User: The target is a flavodoxin domain-containing protein from Fibrobacter, and the binder is a nanobody. Both are numbered straight along the chain.
Target sequence: MNSIIIYGSRYGSTKRYAERLAEITGLKAVFYTDVKNVADYDRVVYLGALCAGGVMGLKKTVCGLSASQELFVATVGLADPTDAENVNHIRGCIKKQVPASHYDESKIFHLRGAIDYTPMANKSTS
Starting nanobody, the first parent sequence: QVQLQESGGGLVQPGGSLRLSCAASGTIFALLMAGWYRQAPGKERELVASIDVLGNADYAESVEGRFTISRDNVKNTLYLQMNSLKPEDTAMYYCRDLSFGSWGQGTQVTVSS

Folding the sequences together gives this model.
Amino acid sequence: MNSIIIYGSRYGSTKRYAERLAEITGLKAVFYTDVKNVADYDRVVYLGALCAGGVMGLKKTVCGLSASQELFVATVGLADPTDAENVNHIRGCIKKQVPASHYDESKIFHLRGAIDYTPMANKSTS
Amino acid sequence: QVQLQESGGGLVQPGGSLRLSCAASGTIFALLMAGWYRQAPGKERELVASIDVLGNADYAESVEGRFTISRDNVKNTLYLQMNSLKPEDTAMYYCRDLSFGSWGQGTQVTVSS
């Protein structure tokens, strides 16, 4: 399995999540405009910030995917990801950006950008 | 769908230690928020510890300082190290995927003399 992390924003939590995931997994993390040979990967993990039109850079990235490639999407935004209305709205946007062959709600993660806006006062030692 | 399998429960004396494991499959575990819950007889299921995607952990007051949640994103496994165990810690322990809401089947921890 050959996997790549692609991220859609250099600002806020999106880049930070992508870099942390790369450290944990040992995978390469690449900004979406710098991606070369996306078809060489079996699995694409896309991290994107939420914007008015959906997930930043997602549509451009998925245009390069073949049907055989697996797509995982992680959204990063300020909205509470435990709120079903927020999640449903975000997923509605993704459904418009991603071909039906790659749209799979079990492969869509919703991350909060609260790290940039929330104090770390109760940090654990683990 | 996310599949979770707990192990590592058992019978232990007060003051002892156990390490619980939760193997995750069917997903990219590194992207999950995850946690441990427990349910003692006659009580509601309660959150014991949680860990976010970045590795930041939170604990219930009743276990803080004694329990440590951790994750191995290479092995797709969530851990709960339980030290200084008390009879009050006796419960069925459940792994939970906090991103999609999936539960494991549970592993029993019994602390008795």
Nothing here was measured in a lab: the structures are computed, and each effect is called from how a structure prediction model rates the interface. Take T27I + L54I first, one replacement in CDR1 and one in CDR2. What happens?

Reply: The modelled interface deteriorates, so the parent sequence stays. In the parent, L54 packs against the target's Y17 and R20, while T27 only grazes its F109. The mutant has no pose reliable enough to read contacts from. Isoleucine is as greasy as leucine and much the same size, so the contacts don't explain the drop, and the two replacements can't be separated.

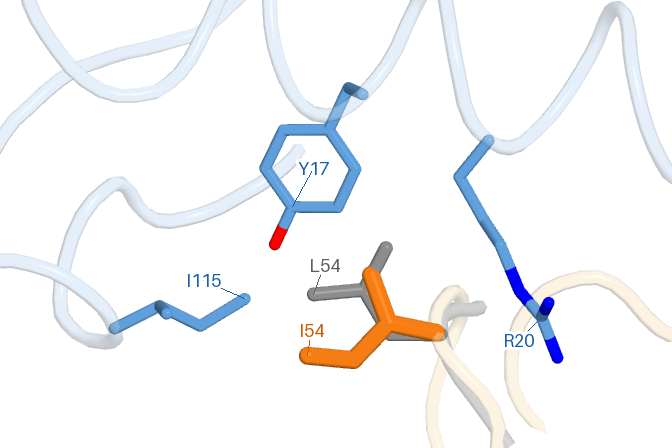
L54I laid onto the earlier pose, with the original side chain in gray, the replacement in orange and the target's Y17, R20 and I115 in blue. Each close-up shows one of several predicted models, with close polar atoms joined by dashes; the discussion ignores those that don't recur across predictions.

User: What about A30S + Y59E? A30 is in CDR1 and Y59 is at the end of CDR2.

Reply: This mutant also deteriorates in the model, and the parent sequence is unchanged. A30 lightly touches the target's L21, I24 and T25, whereas Y59 has no lasting contact with the target. The mutant's placement is too uncertain to compare. Serine's polarity may suit the greasy L21 and I24 less well than alanine, but Y59E could equally be responsible.

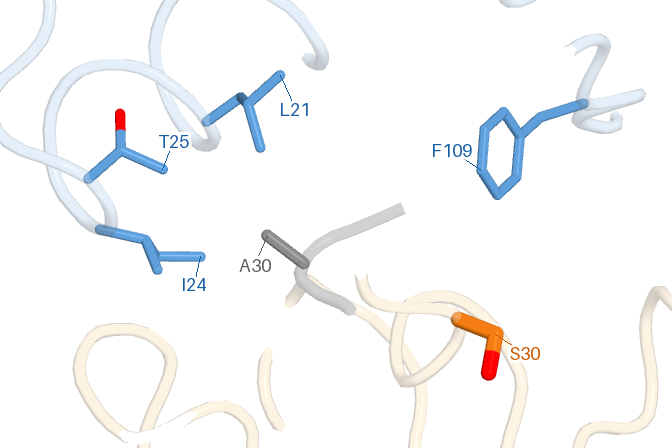
A30S laid onto the earlier pose, near the target's L21, I24, T25 and F109.

User: Now three together: V53L in CDR2, with L98I + F100Q in CDR3.

Reply: The modelled interface improves, and all three replacements enter the parent sequence. V53 touches only the target's Y17; L53 reaches Y17, R20, L21 and I24. I98 packs against T82, where L98 had no steady contact. F100 gives up its packing on S106, I108 and F109, and Q100's side chain instead hydrogen-bonds to the backbone of I108. The pose also shifts, bringing A30 onto I24 and L54 onto R16. Leucine's extra size probably helps it cover more of the target, but the gain belongs to the trio.

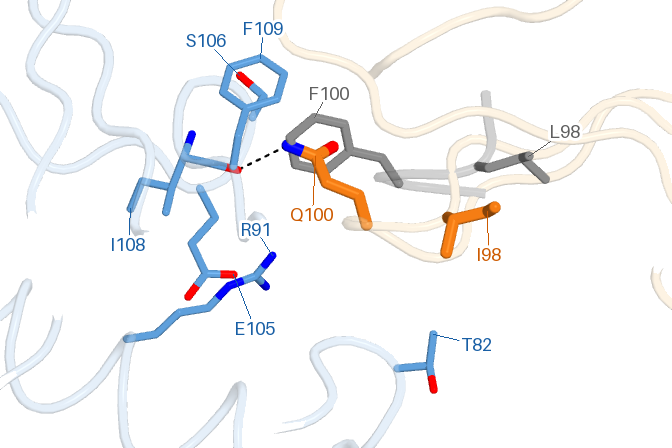
F100Q and L98I beside the target's T82, R91, E105, S106, I108 and F109.

User: From that parent, how does L31F + L53F + I98L do? That's one replacement in each CDR.

Reply: The modelled interface deteriorates sharply, and none of the three is kept. L31 had been packing on the target's L21 and F109, L53 on Y17, R20, L21 and I24, and I98 on T82. No dependable pose remains for the mutant. Two phenylalanines may be too bulky for sites that held leucines, though I98L changes as well and the share of each is unknown.

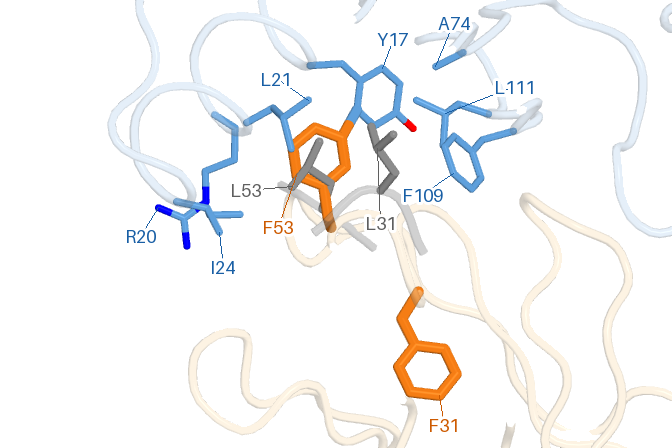
L53F and L31F near the target's Y17, R20, L21, I24, A74, F109 and L111.

User: L54G, on its own in CDR2?

Reply: It makes the modelled interface deteriorate, so L54 remains. Here a single replacement carries the whole effect. L54 packs on the target's R16, Y17 and R20, and glycine has no side chain with which to do so. That loss of greasy surface is the likely reason, although the mutant's own pose is too uncertain to show what replaces it.

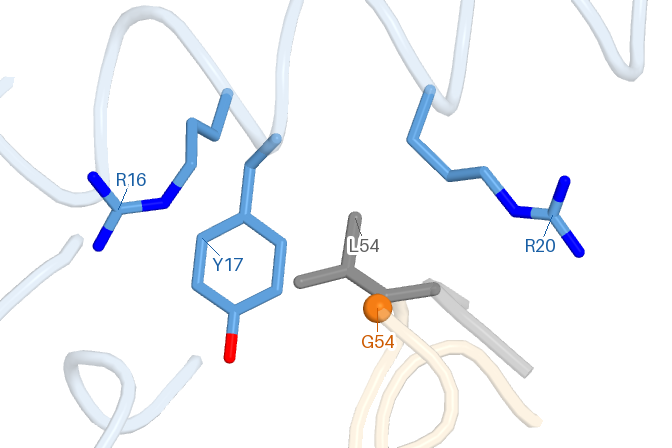
L54G beside the target's R16, Y17 and R20.

User: And S99Y, in CDR3?

Reply: The modelled interface holds about level, so the parent sequence keeps S99. The serine packs on the target's H110; the tyrosine keeps that contact and adds P81 and T82. Meanwhile, the binder's L53 loses its contact with I24. The larger ring finds more to touch, but the extra contact brings no clear predicted benefit.

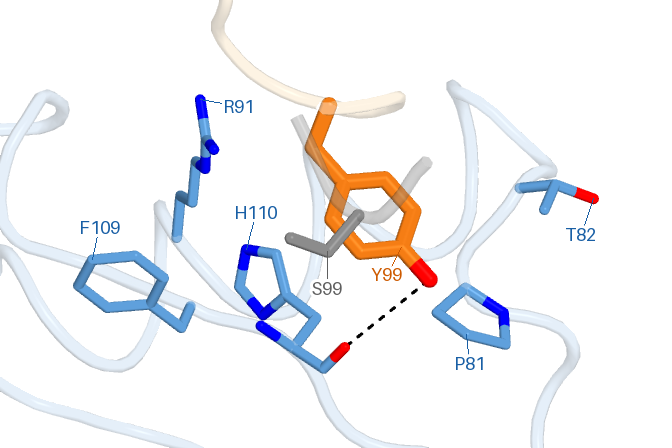
S99Y among the target's P81, T82, R91, F109 and H110.

User: Try M33Y, in CDR1.

Reply: The modelled interface improves, and Y33 joins the parent sequence. M33 had no steady contact with the target, while Y33 packs on its P81. Aromatic rings often pack well against proline, which may be part of the gain. Around it, S99 forms a backbone-to-backbone hydrogen bond with H110 and Q100 packs on F109, while L53 lets go of L21 and I24. As the only replacement, M33Y accounts for the improvement, whether directly or through these rearrangements.

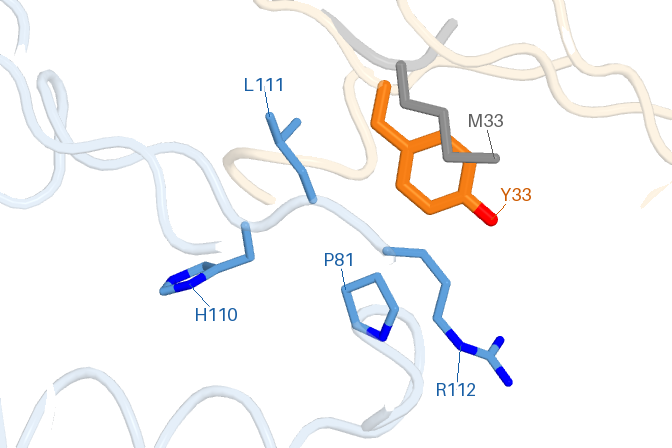
M33Y near the target's P81, H110, L111 and R112.

User: L32H + L53M next, across CDR1 and CDR2?

Reply: A large deterioration in the modelled interface; the parent sequence stands. L32 packs on the target's F109, but H32 merely brushes L21 and I24. M53 keeps Y17 and picks up L21, yet drops R20. Histidine's greater polarity may be a poor match for a site facing F109, but the pair can't be divided.

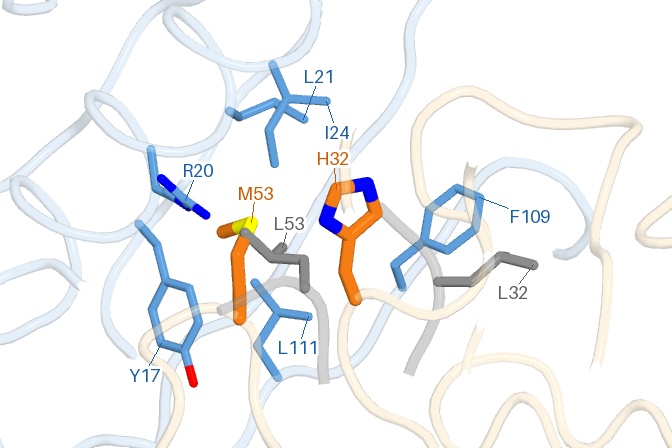
L53M and L32H with the target's Y17, R20, L21, I24, F109 and L111.

User: What does L31Q + L53Y do at two of those leucine sites?

Reply: The mutant scarcely holds together in the model: its interface deteriorates far below the parent's, and neither replacement is kept. L31 packs on the target's L21 and F109, and L53 on Y17 and R20. With no trustworthy pose, their successors' contacts can't be read. Glutamine puts a polar group where leucine met greasy side chains, a plausible cost, but L53Y may matter just as much.

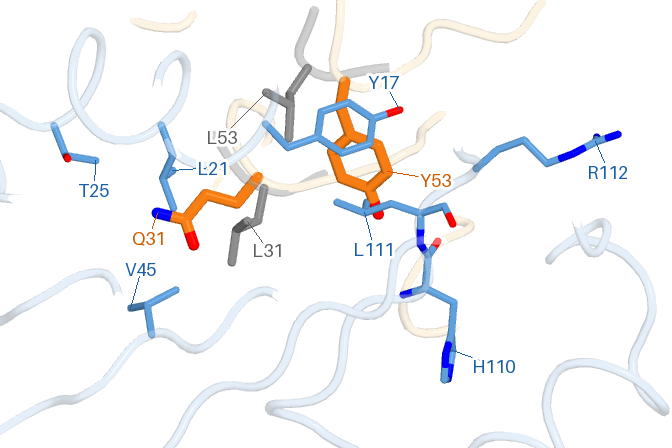
L53Y and L31Q laid onto the earlier pose, with the target's Y17, L21, T25, V45, H110, L111 and R112.

User: A30V + D58W, then: one replacement in CDR1, one in CDR2.

Reply: The modelled interface improves, and both are carried forward. Neither new side chain explains it directly: V30 loses A30's contact with the target's I24, and W58, like D58 before it, has no steady contact. What changes is the pose. The binder's F29 now packs on L21, V45 and F72, while L31 leaves L21 and F109. The gain may come from F29's large greasy ring settling among those residues, but which replacement prompts the shift is unclear.

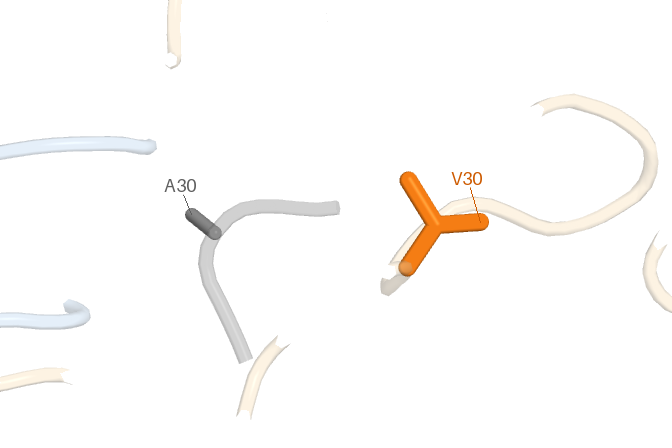
A30V, with the old binder laid onto the new pose and no target residue close enough to be drawn.

User: D52W + L54P, both in CDR2?

Reply: The modelled interface deteriorates greatly, leaving the parent sequence as it was. D52 only skims the target's Y17, whereas W52 packs on L21, T25 and V45. L54 gives up R16, Y17 and R20; P54 packs on F72 and its backbone hydrogen-bonds to R43. The pose moves, costing I28 its contact with F72, L53 its contact with R20 and I98 its contact with P81. Tryptophan's bulk may force that move, though proline could contribute too. New contacts alone don't rescue the mutant.

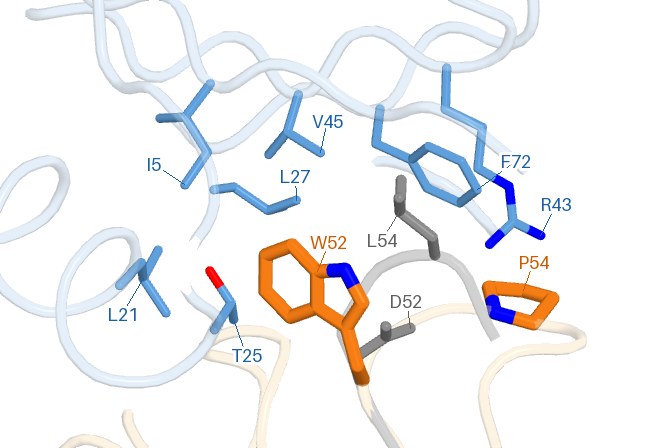
L54P and D52W, with the old binder laid onto the new pose, near the target's I5, L21, T25, L27, R43, V45 and F72.

User: I28F alone, in CDR1?

Reply: It causes a large deterioration in the modelled interface, so I28 stays. Isoleucine packs on the target's R43 and F72; phenylalanine reaches V45, F72 and F109. But the neighbouring F29 loses L21, V45 and F72 as the pose shifts, even while V30 gains L21 and I24 and L31 gains L21. The likely reason is size: the bigger ring at 28 seems to displace F29 from its place.

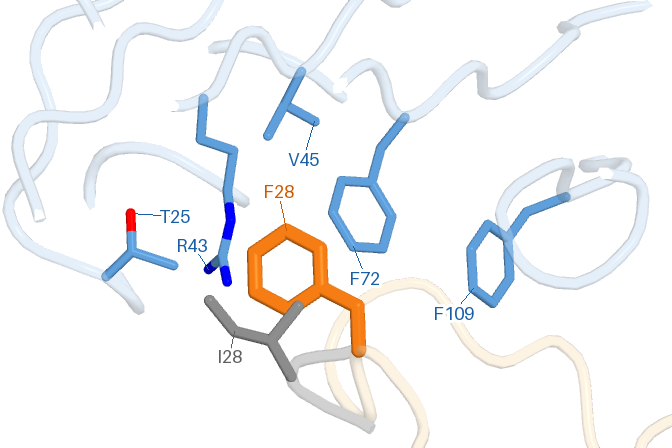
I28F beside the target's T25, R43, V45, F72 and F109.

User: How about I98S + Q100E in CDR3?

Reply: The modelled interface deteriorates badly, and the parent sequence keeps I98 and Q100. I98 packs on the target's P81 and T82. Q100's side chain hydrogen-bonds to the backbone of S106 and also packs on F109. The mutant's pose is too unsure to show what survives. Serine offers much less greasy surface than isoleucine, which may hurt, but the new negative charge at 100 can't be ruled out.

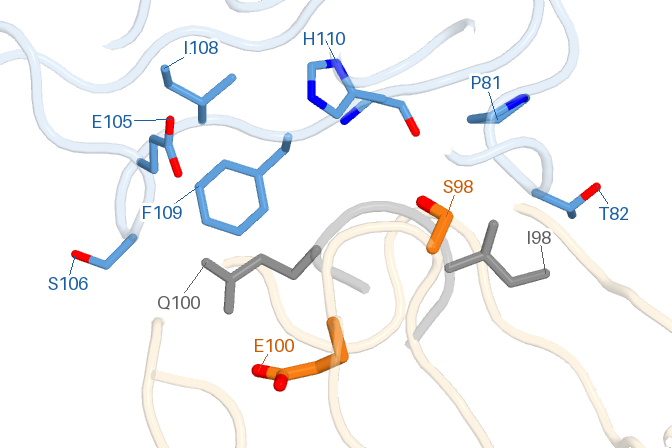
Q100E and I98S laid onto the earlier pose, with the target's P81, T82, E105, S106, I108, F109 and H110.

User: D52L + S99N, pairing CDR2 with CDR3?

Reply: Again the modelled interface deteriorates by a wide margin, and neither replacement is kept. L52 trades D52's faint touch on the target's Y17 for packing on Y117. S99's backbone-to-backbone bond with H110 gives way to one from N99's side chain to H110's backbone. In the shifted pose, the binder's Y33 and S50 also reach Y117 and its L47 reaches P119, while I28 loses F72 and I98 loses P81. The contacts show a rearrangement, not which replacement is to blame.

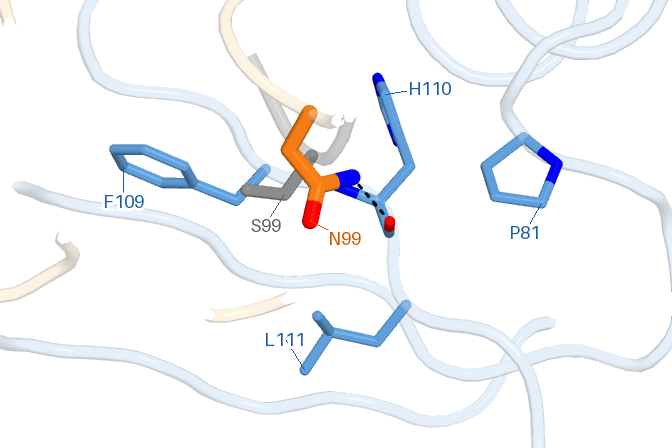
S99N near the target's P81, F109, H110 and L111.

User: F29M + S99F?

Reply: The modelled interface deteriorates heavily, so F29 and S99 remain. F29 packs on the target's L21, V45, F72 and F109, and S99 keeps its backbone bond with H110. No reliable pose emerges for the mutant. Methionine is greasy but lacks the aromatic ring, which may matter at 29; the much larger side chain at 99 is another possible cause.

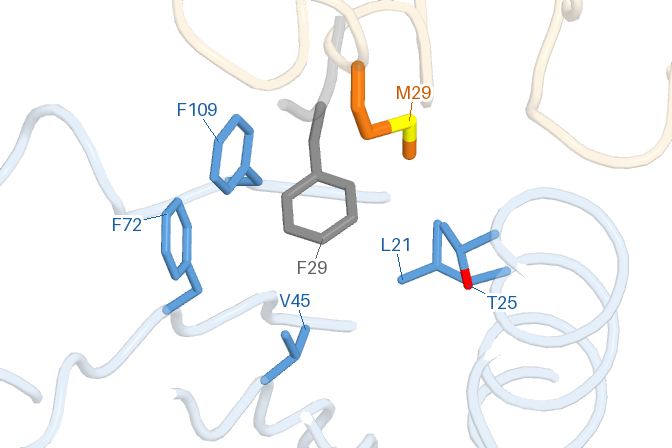
F29M laid onto the earlier pose, among the target's L21, T25, V45, F72 and F109.

User: L53V + Q100F would restore the starting residues at both sites. What then?

Reply: The modelled interface barely changes, and the parent sequence keeps L53 and Q100. V53 still packs on the target's Y17 and R20, adds L21, and retains a backbone hydrogen bond to R20. F100 packs on S106 and F109, replacing Q100's side-chain bond to S106's backbone. Nearby, T27 gains F109, and F29 swaps F72 for T25. Both versions offer greasy contact at 53, which may be why the pair is tolerated.

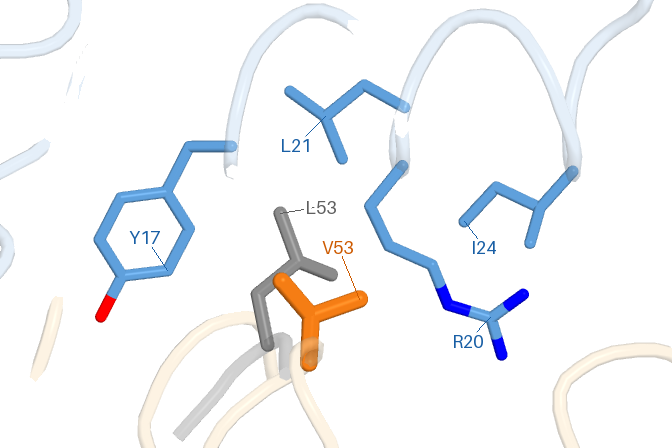
L53V with the target's Y17, R20, L21 and I24.

User: L32F + L54F + S99P, one in each CDR?

Reply: The modelled interface deteriorates severely, and all three are dropped. F32 keeps the target's F109 and adds L21 and L111; F54 holds the same R16, Y17 and R20 as L54. P99 packs on L111, but the backbone bond to H110 is gone. The pose shifts too: F29 loses L21, Y33 and I98 both lose P81, Y33 gains Y117 and I98 gains M120. Proline's rigid backbone may be at odds with the old arrangement, though the trio leaves this unproven.

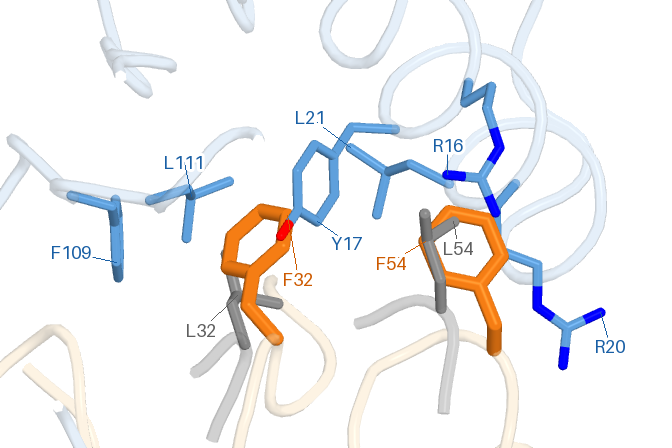
L54F and L32F near the target's R16, Y17, R20, L21, F109 and L111.

User: G55D + W58E, both in CDR2?

Reply: The modelled interface improves, and both replacements enter the parent sequence. G55 had no steady contact; D55 forms a salt bridge with the target's R20, a natural match of opposite charges that may well help. E58 only grazes M120, where W58 had nothing lasting. Elsewhere F29 gains T25 and L27 but loses F72 and F109, Y33 gains L111, and I98 loses P81. The gain still belongs to the pair.

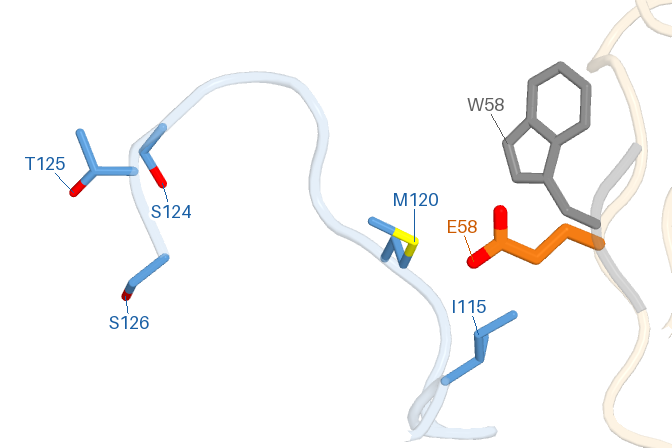
W58E near the target's I115, M120, S124, T125 and S126.

User: And Y33R + L53Q?

Reply: The modelled interface deteriorates greatly, so the parent sequence is unchanged. Y33 packs on the target's P81, L111 and R112; R33 has no steady contact. Q53 leaves Y17, R20 and L21 for L111. F29 also loses T25, L27 and V45, while I28 gains V45, V30 gains L21 and L31 gains F109. Swapping a ring and a greasy chain for charged and polar ones probably costs packing, but the shares are unknown.

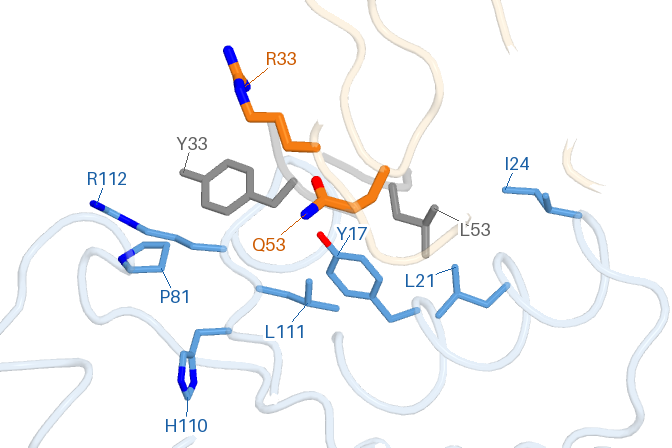
L53Q and Y33R with the target's Y17, L21, I24, P81, H110, L111 and R112.

User: Which sequence comes out best overall?

Reply: The last parent sequence, carrying A30V, M33Y, V53L, G55D, D58E, L98I and F100Q relative to the start. Its modelled interface is far better than the starting one, and its pose is predicted with confidence.
Final nanobody: QVQLQESGGGLVQPGGSLRLSCAASGTIFVLLYAGWYRQAPGKERELVASIDLLDNAEYAESVEGRFTISRDNVKNTLYLQMNSLKPEDTAMYYCRDISQGSWGQGTQVTVSS

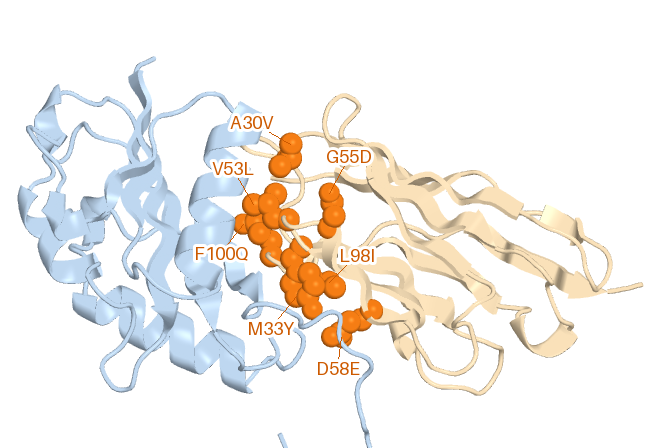
The whole final complex, with the target in pale blue, the binder in pale orange and the side chains that differ from the start as orange spheres.

User: So what does this target want from a binder?

Reply: The predictions favor a greasy CDR1 and CDR2 surface with a few well-placed polar contacts. In CDR1, I28 packs on the target's F72 and F109, F29 on L21, T25, L27 and V45, and L32 on F109 and L111. Position 28 wants isoleucine rather than a larger ring. Phenylalanine at 29 and leucine at 32 look best kept, though their replacements were tested only in company. Tyrosine at 33 is the clearest gain, packing on P81, L111 and R112.

In CDR2, leucine at 54 covers R16, Y17 and R20, and removing its side chain costs the interface. Position 53 accepts leucine or valine; phenylalanine, methionine, tyrosine and glutamine appear only in mutants that fare far worse, always with other replacements. Aspartate at 55 suits R20's positive charge, and D52 hydrogen-bonds to Y17.

User: And CDR3, and what to avoid?

Reply: Serine at 99 keeps a backbone bond with H110. Tyrosine there is neutral in an earlier parent, while asparagine, phenylalanine and proline occur only in failing combinations. Position 100 seems to tolerate glutamine or phenylalanine, and greasy isoleucine at 98 is a reasonable choice. The roles of 30 and 58 remain unresolved, since neither makes a strong contact in the final pose.

The predictions advise against putting polar or charged side chains in the greasy patches, oversized rings at 28, or anything that shifts F29 from its place. They also warn against counting contacts: several mutants gain new ones and still deteriorate.